Interviewer: An aspartate sits in a loop beside a stretch of hydrophobic side chains on our target, a bacterial diguanylate cyclase (GGDEF) domain-containing protein. The binder is a nanobody.

The target sequence is: MNDLQLDDFKTDENAAMVLLVDDQAMIGEAVRRGLSSEENIDFHFCADPHQAIAHAVRIKPTVILQDLVMPGLDGLSLVREYRNHPATRDIPIIVLSTKEDR

The starting nanobody is: QVQLVESGGGLVQAGGTLKLSCAASGSTRGIILEAWYRQAPGKQRELVASILVGGITYYADSVKGRFTISKDNAENTLYLRMNSLKPEDTAVYYCKALQLRRGNAYDYWGQGTQVTVSS

The two are predicted to dock like this:
Amino acid sequence: MNDLQLDDFKTDENAAMVLLVDDQAMIGEAVRRGLSSEENIDFHFCADPHQAIAHAVRIKPTVILQDLVMPGLDGLSLVREYRNHPATRDIPIIVLSTKEDR
Amino acid sequence: QVQLVESGGGLVQAGGTLKLSCAASGSTRGIILEAWYRQAPGKQRELVASILVGGITYYADSVKGRFTISKDNAENTLYLRMNSLKPEDTAVYYCKALQLRRGNAYDYWGQGTQVTVSS
């Protein structure tokens, strides 16, 4: 046995946590299924982008996967909200579209 | 540790086709997102296409319908097929992988491969 096995048994401190923000529920289900064999990765899906900050504050994800192509919402505004909130400003955000070209 | 090596770049005439490859080696368990980025001189690096665990793909508007991202899991190789190339596609193209393990997120980048599209 080695230190890696002890690290694997450290629960919430060592688990990676993904928050996916995307208004399409079937994308959330596809990602959940793709992660089903990854025992050290927790997955949370947020279909309502207006609740994304509250979710991120509550669960403190390791990474936020953010789709910027959502109906009726400027996704770049949401990225700014994450960065303005003390609890979420340092969480890495991975953008799934190219709207940041602007 | 994950190592990414791009290949397939080069000089091509407008309207032409190229296929980029990104071979991944090392400990690839926990990779949840793979992507192609590009950076033209004097510009910021921009997302071109990505593929999420579960097989979902995303494309920049500027390449949609012309470029195709795909992954060969058996060969651990990410591809970008680029059709109908335009001079504005000229850039260094980078492969990226996001790996989650042991409570952390790790980004891996390739060295980049030059694509030049002449008019």

How do they meet?

Designer: Every structure and binding outcome here is computed, and none is measured. Numbering runs sequentially along each chain, without an antibody scheme. That aspartate, target D22, hydrogen-bonds to binder Y58 in CDR2. The rest of CDR2 lies against a target helix and the loop residue L96, while CDR3 reaches the target's strands.

Interviewer: The first trial makes the binder mutations V53I and Y58V. What happens?

Designer: V53 rests on target G34 and L35, and Y58 touches target L96 as well as D22. With both replaced, the modelled interface deteriorates. No reliable pose emerges. Valine may be too small to stand in for the ring, but either mutation could be responsible.

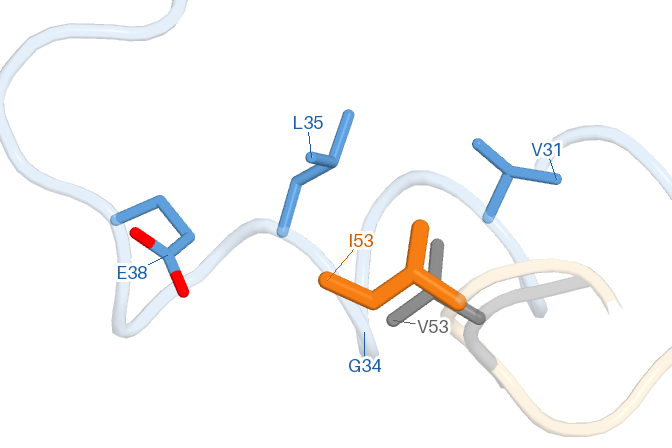
V53I beside target V31, G34, L35 and E38, with the old side chain gray, the new one orange and target residues blue. Here and below, any dashes link polar atoms that lie close in one sampled model; a bond that most other predictions lack is treated as absent in the text.

Interviewer: What about I56M with L100W?

Designer: Binder I56 touches I27 and A30 on the target helix, and L100 sits among target A16, I41 and V63. The modelled interface deteriorates relative to the start, and the binder's placement becomes uncertain. Tryptophan may crowd those strands, though methionine could contribute too.

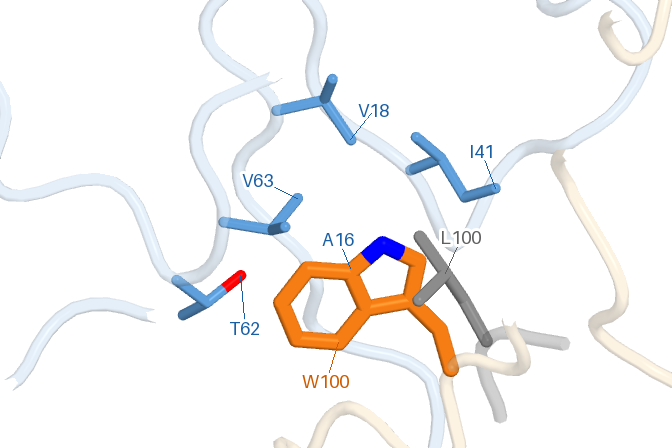
L100W among target A16, I41 and V63.

Interviewer: And I32F with R102S?

Designer: I32, in CDR1, grazes target V18, L35, I41 and L65, while R102, in CDR3, just reaches target N14. This pair also makes the modelled interface deteriorate. There are no dependable new contacts to read, and such faint original ones leave the cause open.

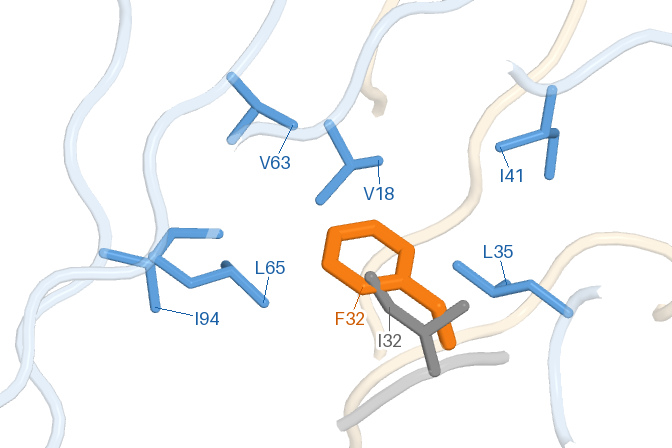
I32F near target V18, L35, I41 and L65.

Interviewer: What does I56V do alone?

Designer: It trims the isoleucine lying against target I27 and A30. The modelled interface improves, making this the best design so far. V56 keeps the contact with I27, and binder L33 now settles against target I94. The shorter side chain may let the nanobody seat itself better. I56V carries forward.

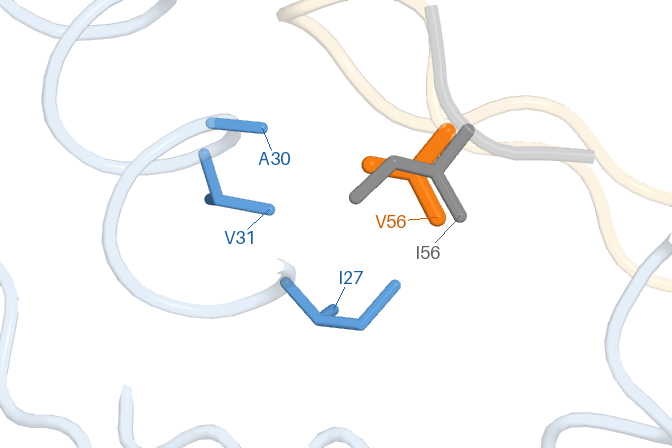
I56V beside target I27, A30 and V31.

Interviewer: On that background, how do L33G and Y58H fare?

Designer: L33 has that contact with target I94, and Y58 bonds to target D22 while lying against D67, L96 and S97. The modelled interface deteriorates sharply, leaving no trustworthy pose. Glycine removes a side chain and histidine offers a smaller, more polar ring, so both plausibly cost hydrophobic packing.

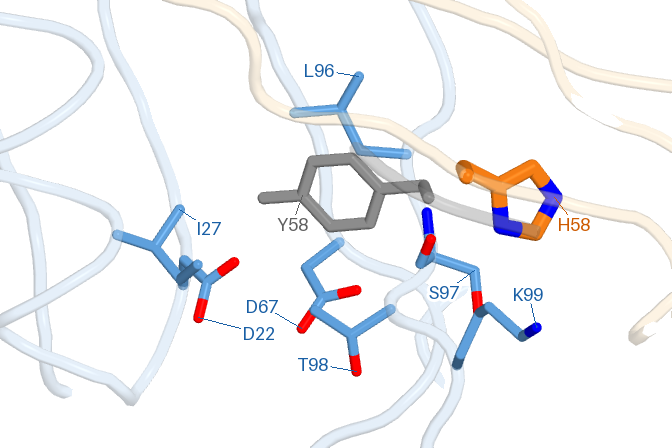
Y58H near target D22, D67, L96 and S97.

Interviewer: Take L52P with D107G.

Designer: L52, in CDR2, nestles among target V31, L65 and L96, whereas D107, in CDR3, only brushes target I94. A large deterioration of the modelled interface follows, with no settled placement. Proline could both sacrifice packing and distort CDR2, although its effect is not separated from glycine's.

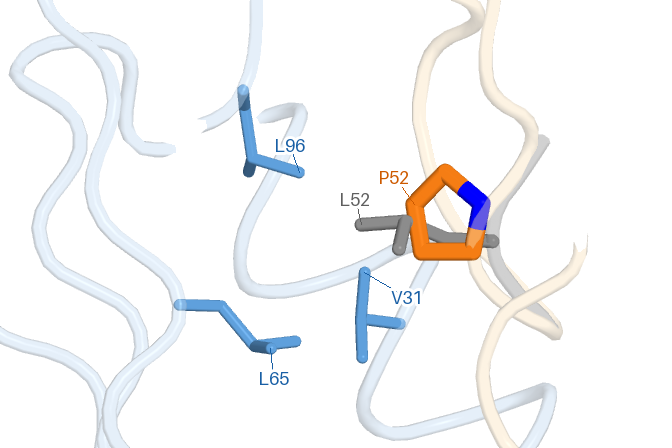
L52P laid onto the earlier design's pose, with target V31, L65 and L96.

Interviewer: Suppose L52P comes with L98F instead?

Designer: L52 has the same three partners, and binder L98 leans on target V63. Again the modelled interface deteriorates badly and the pose is unresolved. The shared proline is a natural suspect, but phenylalanine might also fit poorly.

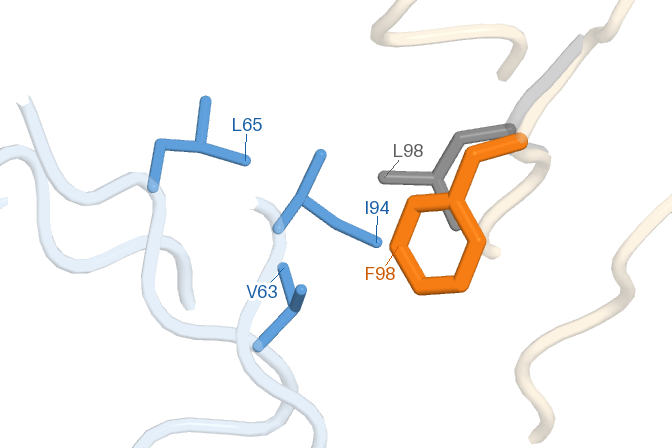
L98F laid onto the earlier design's pose, with target V63, L65 and I94.

Interviewer: What comes of L52Y and D107N?

Designer: These replace the leucine among target V31, L65 and L96 and the aspartate skimming target I94. The modelled interface deteriorates greatly, without a credible pose. I infer that this patch suits leucine better than either proline or a bulky phenol, though each of those mutations comes with a second one.

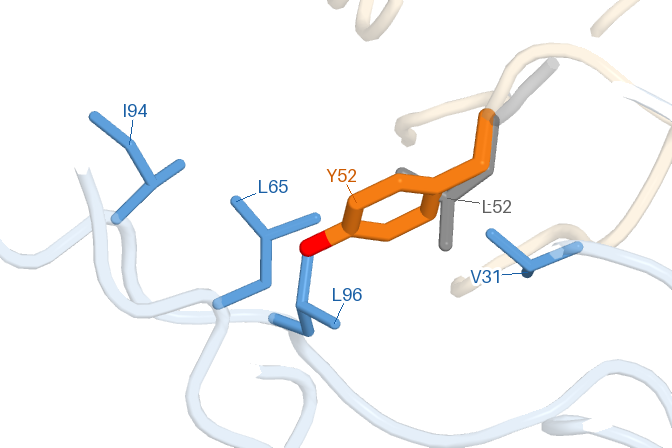
L52Y laid onto the earlier design's pose, with target V31, L65, I94 and L96.

Interviewer: And Y58T by itself?

Designer: The tyrosine bonds to target D22 and covers D67, L96 and S97. With threonine, the modelled interface deteriorates severely, and the binder cannot be placed with confidence. Here the effect belongs to one position. Threonine has a hydroxyl too, but probably lacks the reach and broad surface needed against these loops.

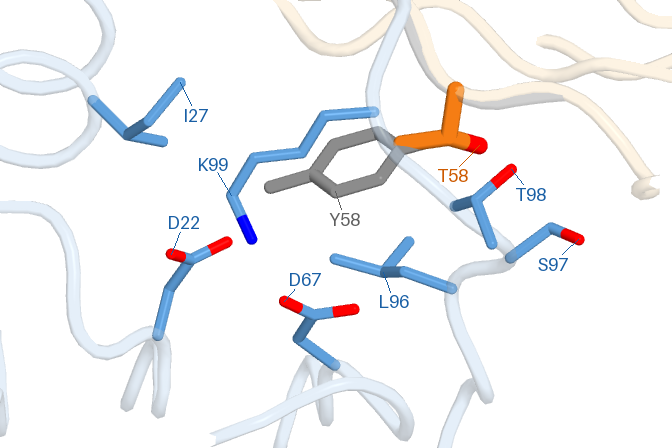
Y58T laid onto the earlier design's pose, with target D22, D67, L96 and S97.

Interviewer: How does the trial with L100H and A105N turn out?

Designer: L100 contacts target A16, I41 and V63, and A105 lightly touches target T62 and V63. The modelled interface deteriorates. H100 keeps A16 and V63, loses I41 and hydrogen-bonds to T62. N105 bonds to the T62 backbone and meets target V63 and P92, while binder L98 gains target I94. The new hydrogen bonds perhaps fail to repay the cost of putting polar groups against a hydrophobic surface.

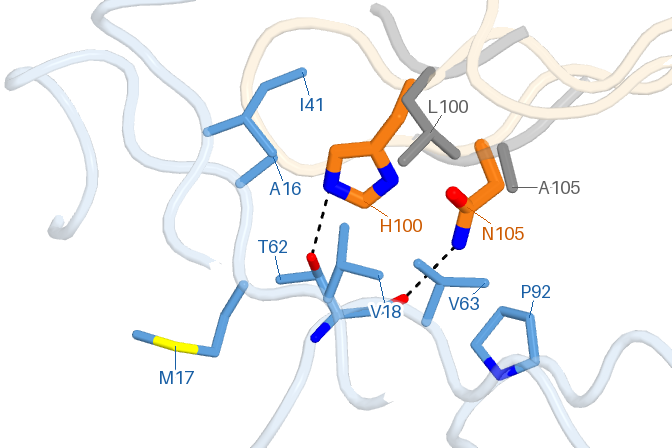
L100H and A105N with target A16, I41, T62, V63 and P92.

Interviewer: What about L100E with G103Y?

Designer: L100 occupies that same hydrophobic patch, and G103 makes a backbone-to-backbone hydrogen bond with target N14. Here the modelled interface deteriorates steeply, and no clear pose remains. Burying glutamate's charge is likely costly, and tyrosine may disfavor a loop shape that glycine allows.

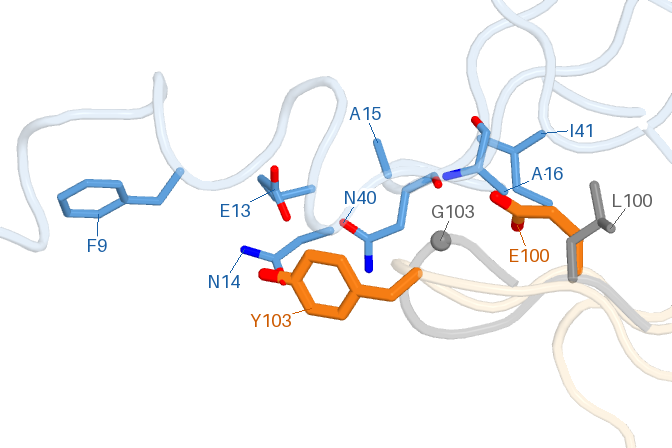
L100E and G103Y laid onto the earlier design's pose, with target N14, A15, A16 and I41.

Interviewer: And Y58F with N104R?

Designer: Y58 has its bond to target D22 and its contacts with D67, L96 and S97, while N104 grazes target T62. The modelled interface improves greatly, and both mutations join the best design so far. F58 gives up the hydrogen bond, keeps the other contacts and adds target I27. R104 still only grazes T62. This suggests that the ring matters more than the hydroxyl, though arginine may share the credit.

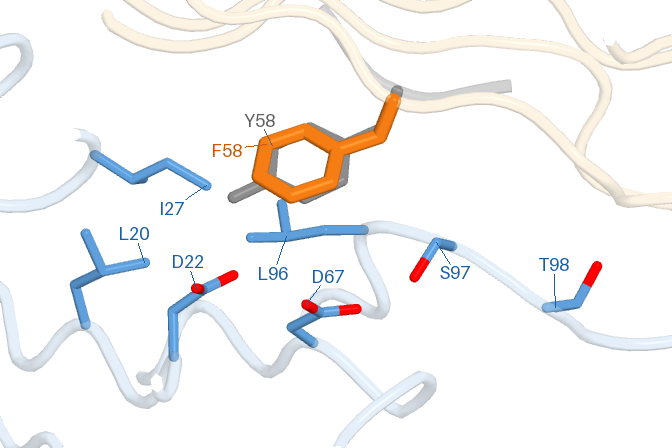
Y58F among target D22, I27, D67, L96 and S97.

Interviewer: What does L98G do from there?

Designer: In this design, L98 makes only glancing contact with target V63, L65 and I94. Without its side chain, the modelled interface deteriorates sharply and the pose becomes unreliable. Those contacts hardly explain so large an effect. Leucine may support the shape of CDR3, which glycine would loosen.

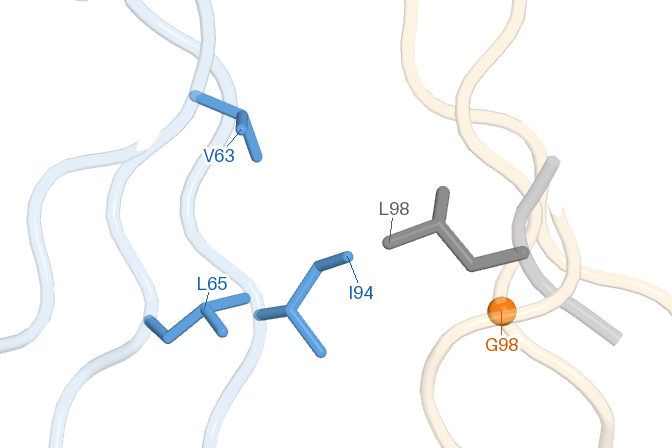
L98G near target V63, L65 and I94.

Interviewer: How about Y59M?

Designer: Y59 skims target S97 and T98. The modelled interface is essentially unchanged, so the tyrosine stays. M59 has no lasting contact with the target, and binder L52 loses its contact with target L65. Position 59 seems peripheral enough to tolerate this swap.

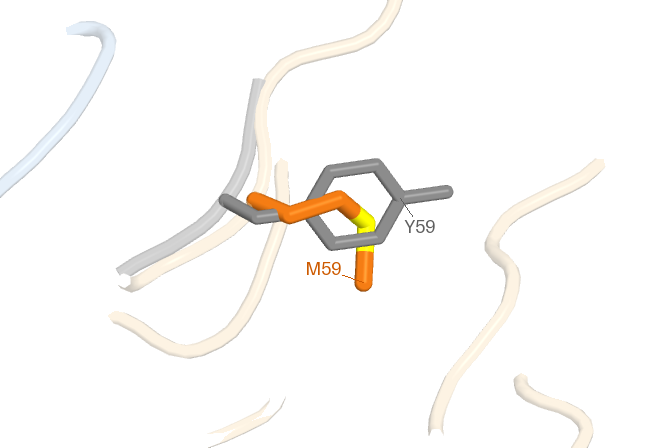
Y59M, with no target residue close enough to be drawn.

Interviewer: What happens with I31V and D107E?

Designer: Neither binder residue touches the target consistently in the best design so far. The modelled interface improves, and both mutations are kept. Binder V31 still makes no steady contact, while E107 just reaches target I94. The contacts do not explain the gain or show which mutation supplies it.

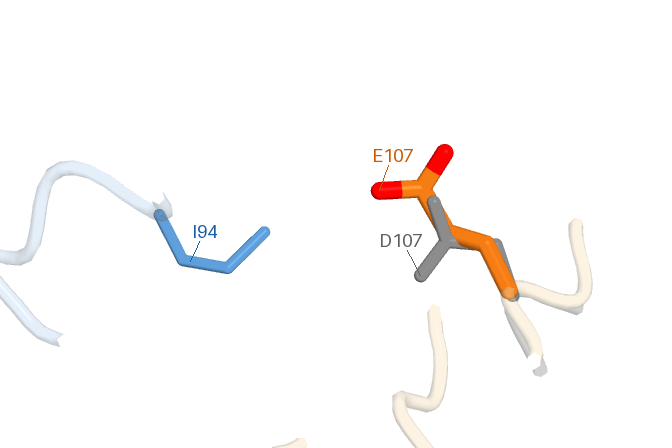
D107E near target I94.

Interviewer: And F58N with R102Y?

Designer: F58 lies against target I27, L96 and S97, and R102 now forms a salt bridge with target D3. Replacing them makes the modelled interface deteriorate. N58 retains L96 and S97 but loses I27, and Y102 merely brushes target E13 and N14.

Elsewhere, binder R29 gains a bond to the backbone of target S37 and a salt bridge with target E38, which also bonds to the backbone of binder G30. However, binder L47 loses its packing against target L96, and binder S50 and D61 lose their bonds to the target backbone at L96 and T98. The gains in CDR1 apparently cannot offset the lost ring, the lost D3 bridge and the looser hold on that loop.

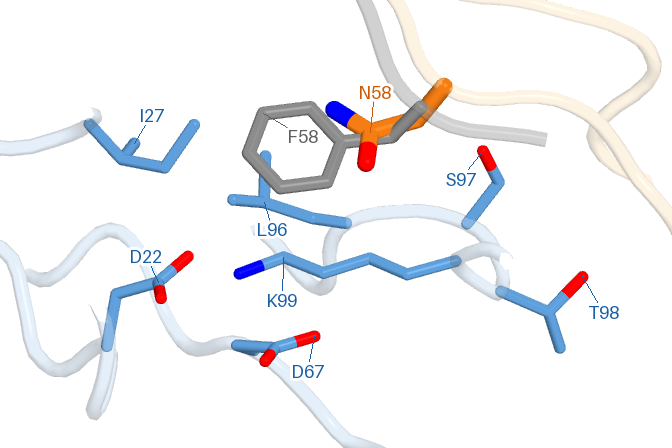
F58N near target D22, I27, L96 and S97.

Interviewer: Which design is best overall?

Designer: The one carrying I31V, I56V, Y58F, N104R and D107E. Its modelled interface improves greatly over the start and is predicted with confidence.

Its sequence is: QVQLVESGGGLVQAGGTLKLSCAASGSTRGVILEAWYRQAPGKQRELVASILVGGVTFYADSVKGRFTISKDNAENTLYLRMNSLKPEDTAVYYCKALQLRRGRAYEYWGQGTQVTVSS

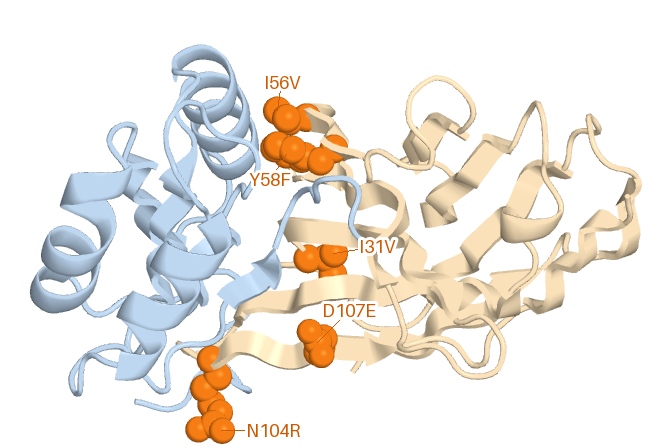
The whole final complex, with the target pale blue, the binder pale orange and side chains that differ from the start as orange spheres.

Interviewer: So what does this target want from a binder?

Designer: The predictions favor a hydrophobic center with closely fitted side chains. In CDR2, that means leucine at 52 against target V31, L65 and L96, valine at 53 against G34 and L35, and a compact valine at 56 against I27. At binder position 58 they favor a six-membered aromatic ring over target L96 and S97, and the hydrogen bond to D22 appears dispensable. Binder L33 and L100 cover the target's strands, and L98 is worth keeping despite its light contacts.

Around that center, framework L47 lies along target V95 to S97. Binder S50, D61 and G103 hydrogen-bond to the target backbone, and binder R102 pairs with target D3.

The clearest predicted things to avoid are threonine at 58 and glycine at 98. Paired mutations also argue, less directly, against other small or polar residues at 58, proline or tyrosine at 52, and bulky, polar or charged replacements at 100. Overall, the predictions favor preserving hydrophobic fit over trading it for extra hydrogen bonds.